# Interface mutations in a nanobody against a bacterial DUF2493 domain-containing protein

Target sequence: MKVAIVGSRSLNTLGIEEILPYVPQGASEIISGGAKGVDTLGQKLAQELGLKFTCFAPDYERYGKRAPIVRNEQIVDYADYVLAFWDAKSPGTRSTILCCIKKHRLFRVVPI

Starting nanobody (VHH): EVQLVESGGGLVQAGGSLRLSCVASGITDEINRFAWYRQPPGNERDWVATIRPDGTNYADSVKGRFTVSRDNAKNTLYLQMNSLEPEDTATYYCWDVDHKIWGQGTLVTVSS

Predicted structure:
Amino acid sequence: MKVAIVGSRSLNTLGIEEILPYVPQGASEIISGGAKGVDTLGQKLAQELGLKFTCFAPDYERYGKRAPIVRNEQIVDYADYVLAFWDAKSPGTRSTILCCIKKHRLFRVVPI
Amino acid sequence: EVQLVESGGGLVQAGGSLRLSCVASGITDEINRFAWYRQPPGNERDWVATIRPDGTNYADSVKGRFTVSRDNAKNTLYLQMNSLEPEDTATYYCWDVDHKIWGQGTLVTVSS
Repeated sequence: MKVAIVGSRSLNTLGIEEILPYVPQGASEIISGGAKGVDTLGQKLAQELGLKFTCFAPDYERYGKRAPIVRNEQIVDYADYVLAFWDAKSPGTRSTILCCIKKHRLFRVVPI
Repeated sequence: EVQLVESGGGLVQAGGSLRLSCVASGITDEINRFAWYRQPPGNERDWVATIRPDGTNYADSVKGRFTVSRDNAKNTLYLQMNSLEPEDTATYYCWDVDHKIWGQGTLVTVSS
């Protein structure tokens, strides 16, 4: 099961121990939208669970100002399950949740 | 309710060994994910190792020196620590990931 971790910027202030329990035991891969070459919460989560990690960074050179939207669609297409940590305010996280609904992707919203 | 009790901590000289135990009481489930964390004095809690039904994984700083194991008949998680260094001085905690339960910790002091 490929599990995507998405969320508001404030997700990065949570301790990994608050996120780990939400990852299903059947998970085989963690997916995140972090920047290339920078440690992210998703990479650390994959390390601590011993899972494969895949990162979908925005490609502004290719997609311009649409890069974050395209990246979110790529995440939703690739994932089997999306965990969205959402503060009820972030428009990027809302957009990803709506993308999941539109594409009939299994997801869970965790309020933060 | 699940409770975790760590034991086996103490004072040991550099190069020595200790075996920590973490006894789980209450709900016993062979599919639980468990982790060891440690908190050095005055520092943040660091991940040490994770044990899952399908494998184990370790922080780079302890690979080859520490081994995590479990005895399901005794509901006990072990951390075997070899070739201890002063930098391993910390309070060690076990954590039941799936029940979100921390132990109280056991202090390990490694002297030169």

The site on the DUF2493 protein comprised two neighbouring stretches of helix and loop. One included Ile16, Glu17, Leu20 to Gln25 and Ala27, and the other ran from Gln47 to Leu51. The nanobody met the first mainly through CDR1 and CDR3, and the second through CDR2 and its framework.

All structures and outcomes here were computed, and no affinity was measured. Residues are numbered sequentially along each chain, without an antibody numbering scheme. Each variant was built on the running best, initially the starting nanobody.

## Thr50Val/Asn57Arg

Predicted affinity after Thr50Val/Asn57Arg stood far below that of the running best. In CDR2, Thr50 had hydrogen-bonded to the backbone of target Glu48, while Asn57 had bonded to the backbones of target Gln47 and Glu48 and rested against Gly50. The variant could not be placed reliably on the target. Valine lacks threonine's hydroxyl and arginine is much longer than asparagine, so either mutation could have been responsible.

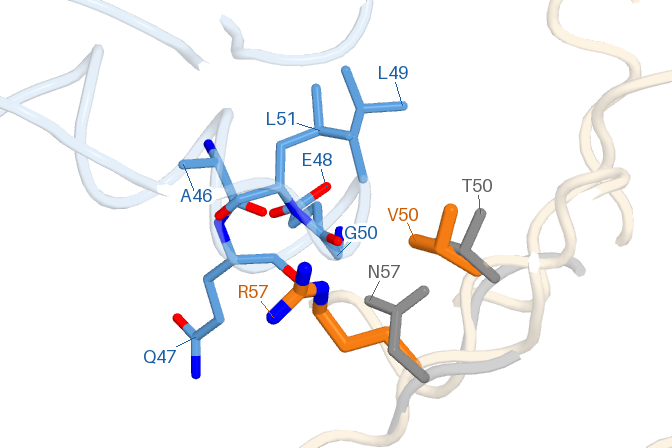
Thr50Val/Asn57Arg is overlaid on the earlier pose near target Gln47 to Gly50, with old side chains gray, new ones orange and target residues blue. These views use one predicted model apiece and draw its polar contacts as dashes; the text follows the consensus of the predictions, so the two can differ.

## Arg33Lys/Asp98Leu

Our model estimated that Arg33Lys/Asp98Leu greatly diminished binding. Arg33 in CDR1 had hydrogen-bonded to the backbone of target Val23 and lain against target Gln25, to which Asp98 in CDR3 had also bonded. No dependable complex emerged. Lysine kept the charge without arginine's broad hydrogen-bonding group, and leucine's side chain cannot hydrogen-bond.

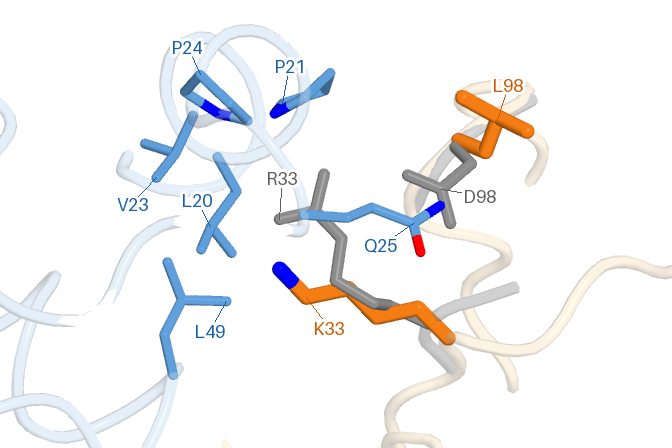
Arg33Lys/Asp98Leu is overlaid on the earlier pose near target Val23 and Gln25.

## Arg33His/Asp98Phe

Against the target, the Arg33His/Asp98Phe form was predicted to perform far worse than the running best, and its placement was uncertain. Histidine may have been too short to reach target Val23, and phenylalanine offered target Gln25 no polar partner.

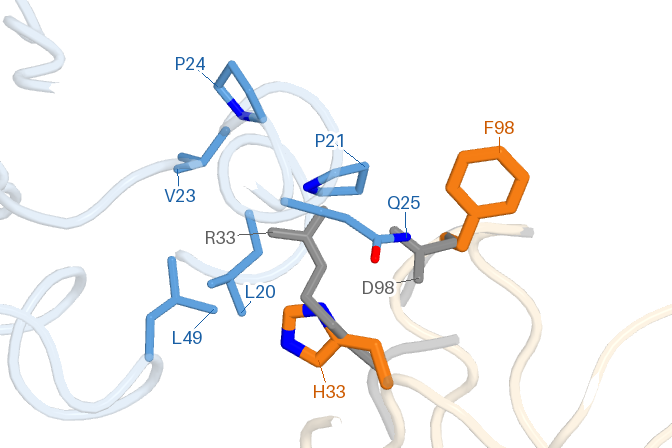
Arg33His/Asp98Phe is overlaid on the earlier pose near target Val23 and Gln25.

## Ile31Val/Arg33Phe

The computed comparison put Ile31Val/Arg33Phe far behind the running best, with no reliable binding mode. Ile31 in CDR1 had bonded to target Gln25 through its backbone, which valine retains. Suspicion therefore fell on Phe33, whose ring could not replace the bond to target Val23, although neither mutation was isolated.

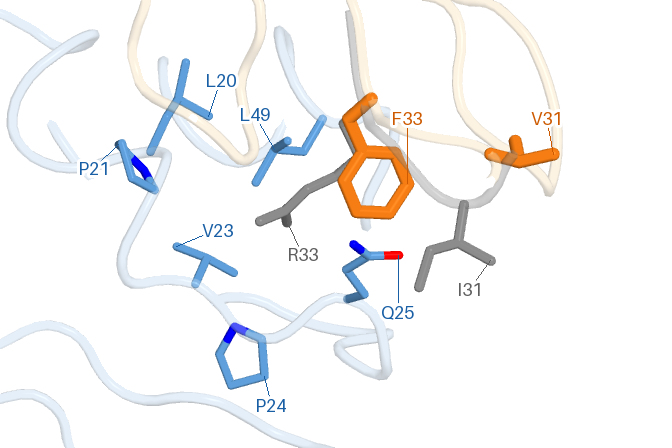
Ile31Val/Arg33Phe is overlaid on the earlier pose near target Val23 and Gln25.

## Arg33Asn/Asp98Tyr

Arg33Asn/Asp98Tyr yielded a binder expected to grip the target far less firmly than the running best. Its position on the target was unresolved. Both new side chains can hydrogen-bond, but asparagine is much shorter than arginine and tyrosine much bulkier than aspartate. Polarity alone seemed insufficient beside target Val23 and Gln25.

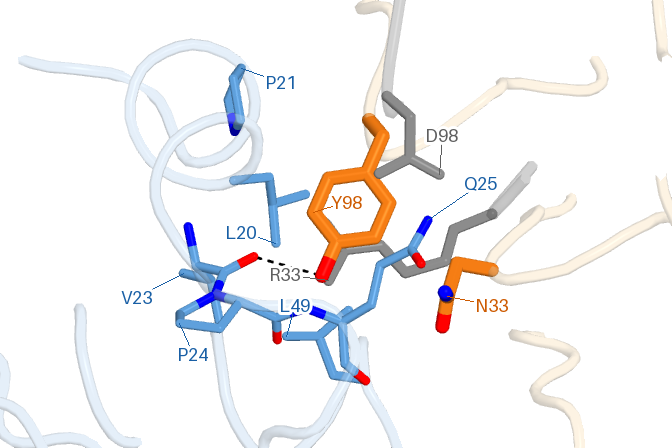
Arg33Asn/Asp98Tyr is shown near target Val23 and Gln25.

## Thr50Ile/Asp98Glu

Modelled affinity after Thr50Ile/Asp98Glu stood far below that of the running best, and no trustworthy pose was obtained. Isoleucine removed the hydroxyl that had bonded to target Glu48, while glutamate lengthened the acidic side chain facing target Gln25. Their effects could not be separated.

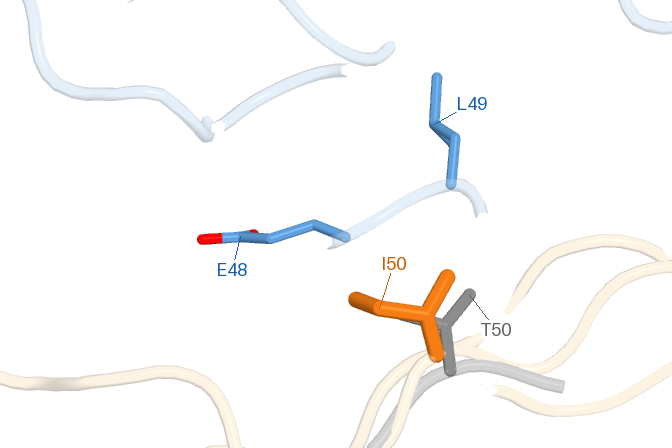
Thr50Ile is overlaid on the earlier pose near target Glu48 and Leu49.

## Val97Ile/Lys100Arg

Our model estimated that Val97Ile/Lys100Arg boosted binding. In CDR3, Val97 had packed against target Leu20, and Ile97 reached Pro21 as well. Lys100 had contacted target Pro21, and Arg100 added Tyr22. The larger side chains plausibly covered this hydrophobic patch more fully while keeping their chemical character, though neither could be credited alone. The variant became the running best.

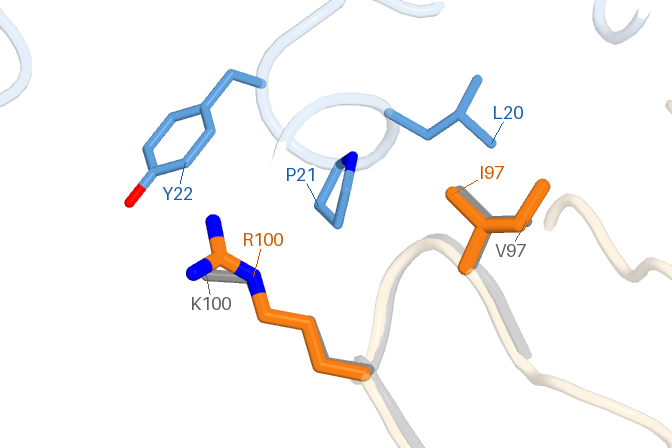
Val97Ile/Lys100Arg is shown with target Leu20, Pro21 and Tyr22.

## Asp98Asn/Arg100Pro

The Asp98Asn/Arg100Pro form was predicted to perform far worse than the running best and lacked a credible pose. Asparagine removed the charge from the partner of target Gln25. Proline removed the long side chain covering target Pro21 and Tyr22, and may also have distorted CDR3.

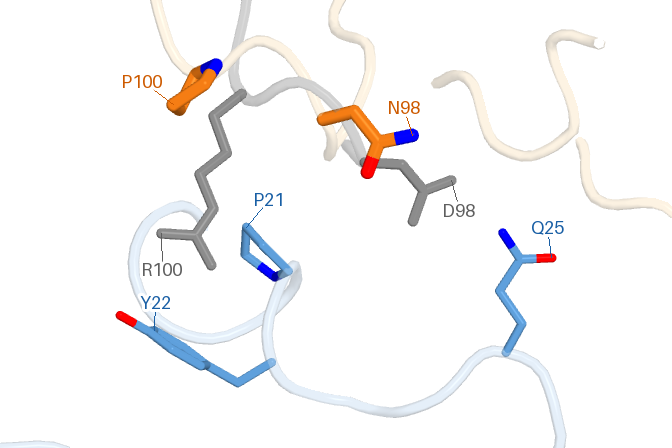
Asp98Asn/Arg100Pro is overlaid on the earlier pose near target Pro21, Tyr22 and Gln25.

## Arg33Gln

In the calculation, Arg33Gln fell far behind the running best. This mutation alone left the complex without a reliable pose. Glutamine is polar but shorter and uncharged, suggesting that the contacts with target Val23 and Gln25 depended on arginine's reach and guanidinium group. Losing arginine could also have explained the earlier results at this position.

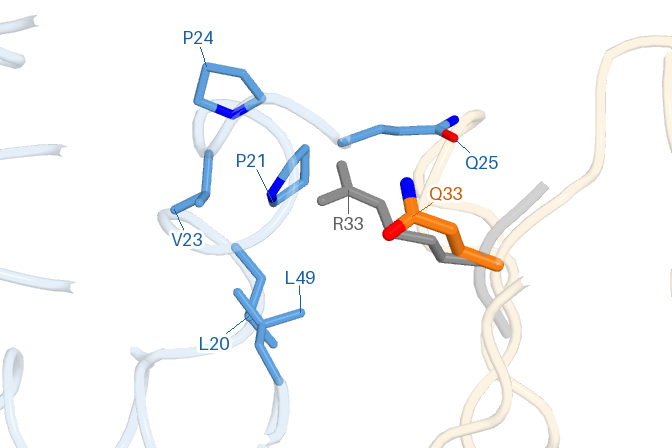
Arg33Gln is overlaid on the earlier pose near target Val23 and Gln25.

## Pro53Gly

Pro53Gly yielded a binder expected to grip about as firmly as the running best. Pro53 in CDR2 had only grazed target Gln25, and glycine made no consistent contact. Neighbouring Arg52 also lost its packing against target Leu49, without apparent cost. The mutation was not carried forward.

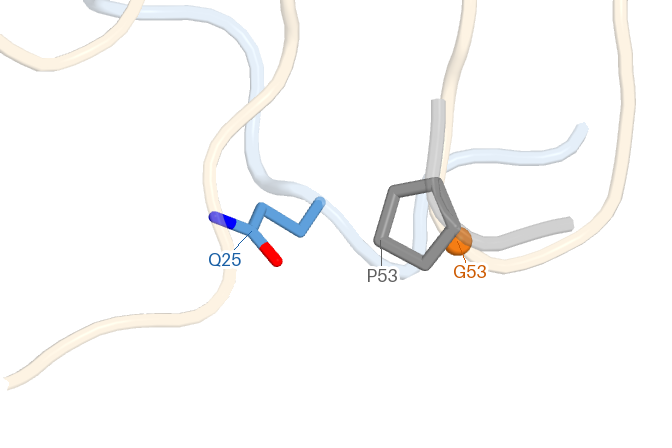
Pro53Gly is shown near target Gln25.

## Asn57Ala

Predicted affinity after Asn57Ala stood above that of the running best. There, Asn57 had bonded to the backbone of target Gln47 and packed against Gly50, whereas alanine merely brushed target Gln47 to Gly50. The contacts did not explain the gain. A small side chain may have let CDR2 settle more easily, consistent with the poor result of the Arg57 variant. Asn57Ala joined the running best.

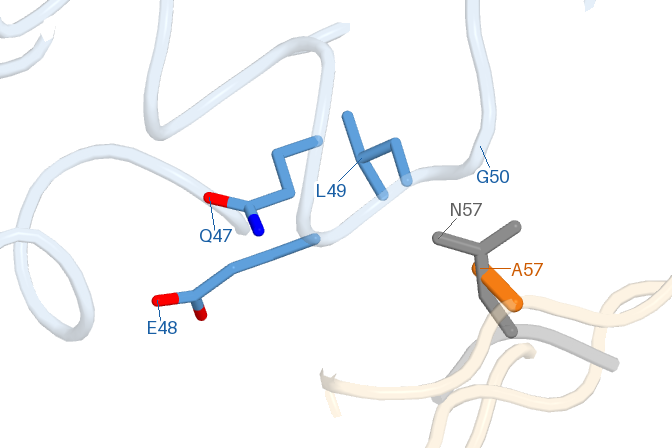
Asn57Ala is shown beside target Gln47 to Gly50.

## Arg52Asn/Gly55Asn

Our model estimated that Arg52Asn/Gly55Asn diminished binding. In CDR2, Arg52 had both bonded to the backbone of target Leu49 and packed against that residue, and asparagine kept only the bond. Asn55 gained a bond to the backbone of target Gly50, where glycine had made no regular contact. Framework Tyr37 lost its packing against target Glu17.

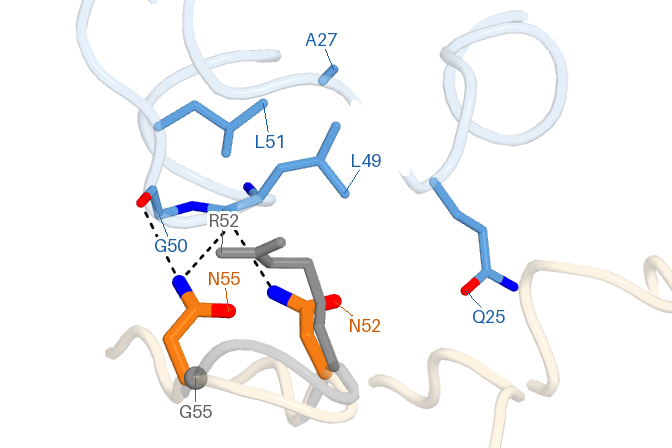
Arg52Asn/Gly55Asn is shown near target Leu49 and Gly50.

## Glu30Ser/Arg52Asn

The Glu30Ser/Arg52Asn form was predicted to perform worse than the running best. Neither glutamate nor serine at CDR1 position 30 engaged the target consistently. Asn52 again bonded to target Leu49 without packing against it, making it the likelier cause.

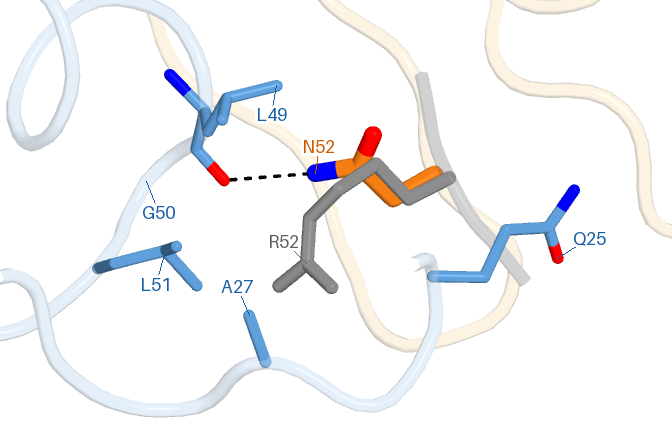
Arg52Asn is shown near target Leu49, Gly50 and Leu51.

## Ile31Leu

The computed comparison placed Ile31Leu roughly level with the running best. The hydrogen bond to target Gln25 persisted, as suited a contact made by the binder's backbone. Ile31 was retained.

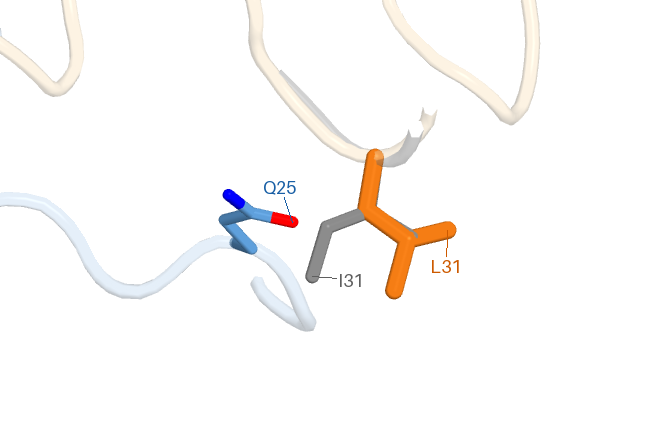
Ile31Leu is shown beside target Gln25.

## Arg52Asn

Arg52Asn alone yielded a binder expected to grip less firmly than the running best. The bond to target Leu49 survived, but packing against it was lost, as was that of binder Tyr37 against target Glu17. This mutation could thus account for the two earlier declines involving it. Because Pro53Gly had lost the same Leu49 packing harmlessly, arginine's charge or reach may also have mattered.

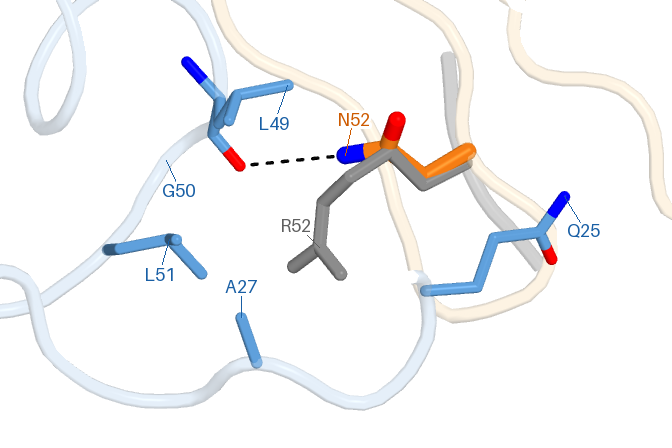
Arg52Asn is shown with target Gln25, Leu49 and Gly50.

## Gly55Asn

Modelled affinity after Gly55Asn stood about level with that of the running best. Asparagine formed new bonds to the backbones of target Leu49 and Gly50, while binder Tyr37 lost its packing against target Glu17. These changes may have cancelled, or the new bonds may simply have replaced bonds to water. Gly55 was retained.

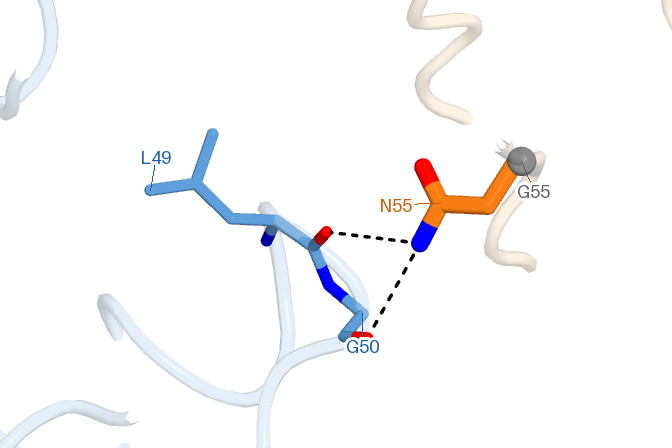
Gly55Asn is shown with target Leu49 and Gly50.

## Ile31Leu/Arg52Asn

Our model estimated that Ile31Leu/Arg52Asn weakened binding. Residue 31 lost its backbone bond to target Gln25 and made only slight contact, while Asn52 kept just the bond to target Leu49. The single variants pointed to Arg52Asn as the main cause.

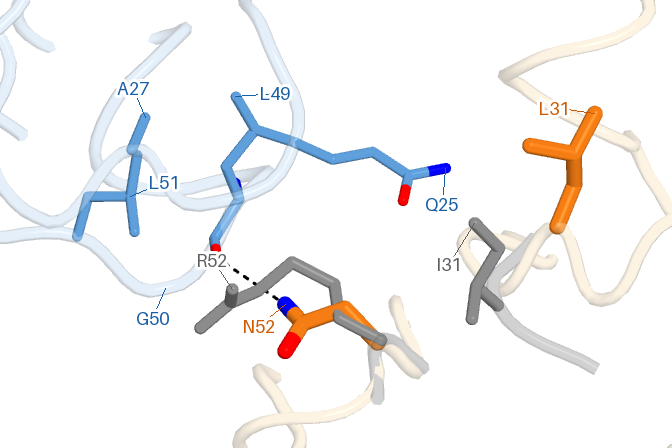
Ile31Leu/Arg52Asn is shown near target Gln25 and Leu49.

## Final design and preferences of the target

The best design overall carried Asn57Ala/Val97Ile/Lys100Arg. It was predicted to bind far better than the starting nanobody, with moderate confidence in the modelled interface.

Final sequence: EVQLVESGGGLVQAGGSLRLSCVASGITDEINRFAWYRQPPGNERDWVATIRPDGTAYADSVKGRFTVSRDNAKNTLYLQMNSLEPEDTATYYCWDIDHRIWGQGTLVTVSS

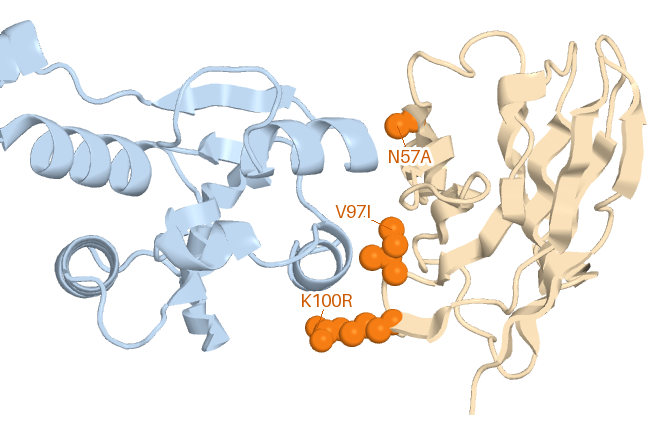
The final complex shows the target in pale blue, the binder in pale orange and the mutated side chains as orange spheres.

The predictions favored hydrophobic coverage of target Glu17, Leu20 and Pro21, supplied by binder Trp95, Ile97 and Trp102. A long side chain at binder position 100 complemented them, although Arg100 retained only its contact with target Pro21 in the final model. Framework Tyr37 and Trp47 engaged target Glu48, but neither these nor the other tryptophans were varied.

Along the target's exposed backbone, the predictions favored binder Arg33 at Val23 and Arg52 at Leu49, together with a small residue at position 57. They also supported keeping the hydroxyl of Thr50 for target Glu48 and the short acidic Asp98 for target Gln25, though these two were changed only alongside other mutations. Binder positions 31, 53 and 55 each tolerated a single substitution without gain. The changes to avoid were replacing Arg33, shortening Arg52 to asparagine and, less certainly, putting hydrophobic or bulky residues at positions 50 and 98. Adding hydrogen bonds did not by itself improve predicted binding.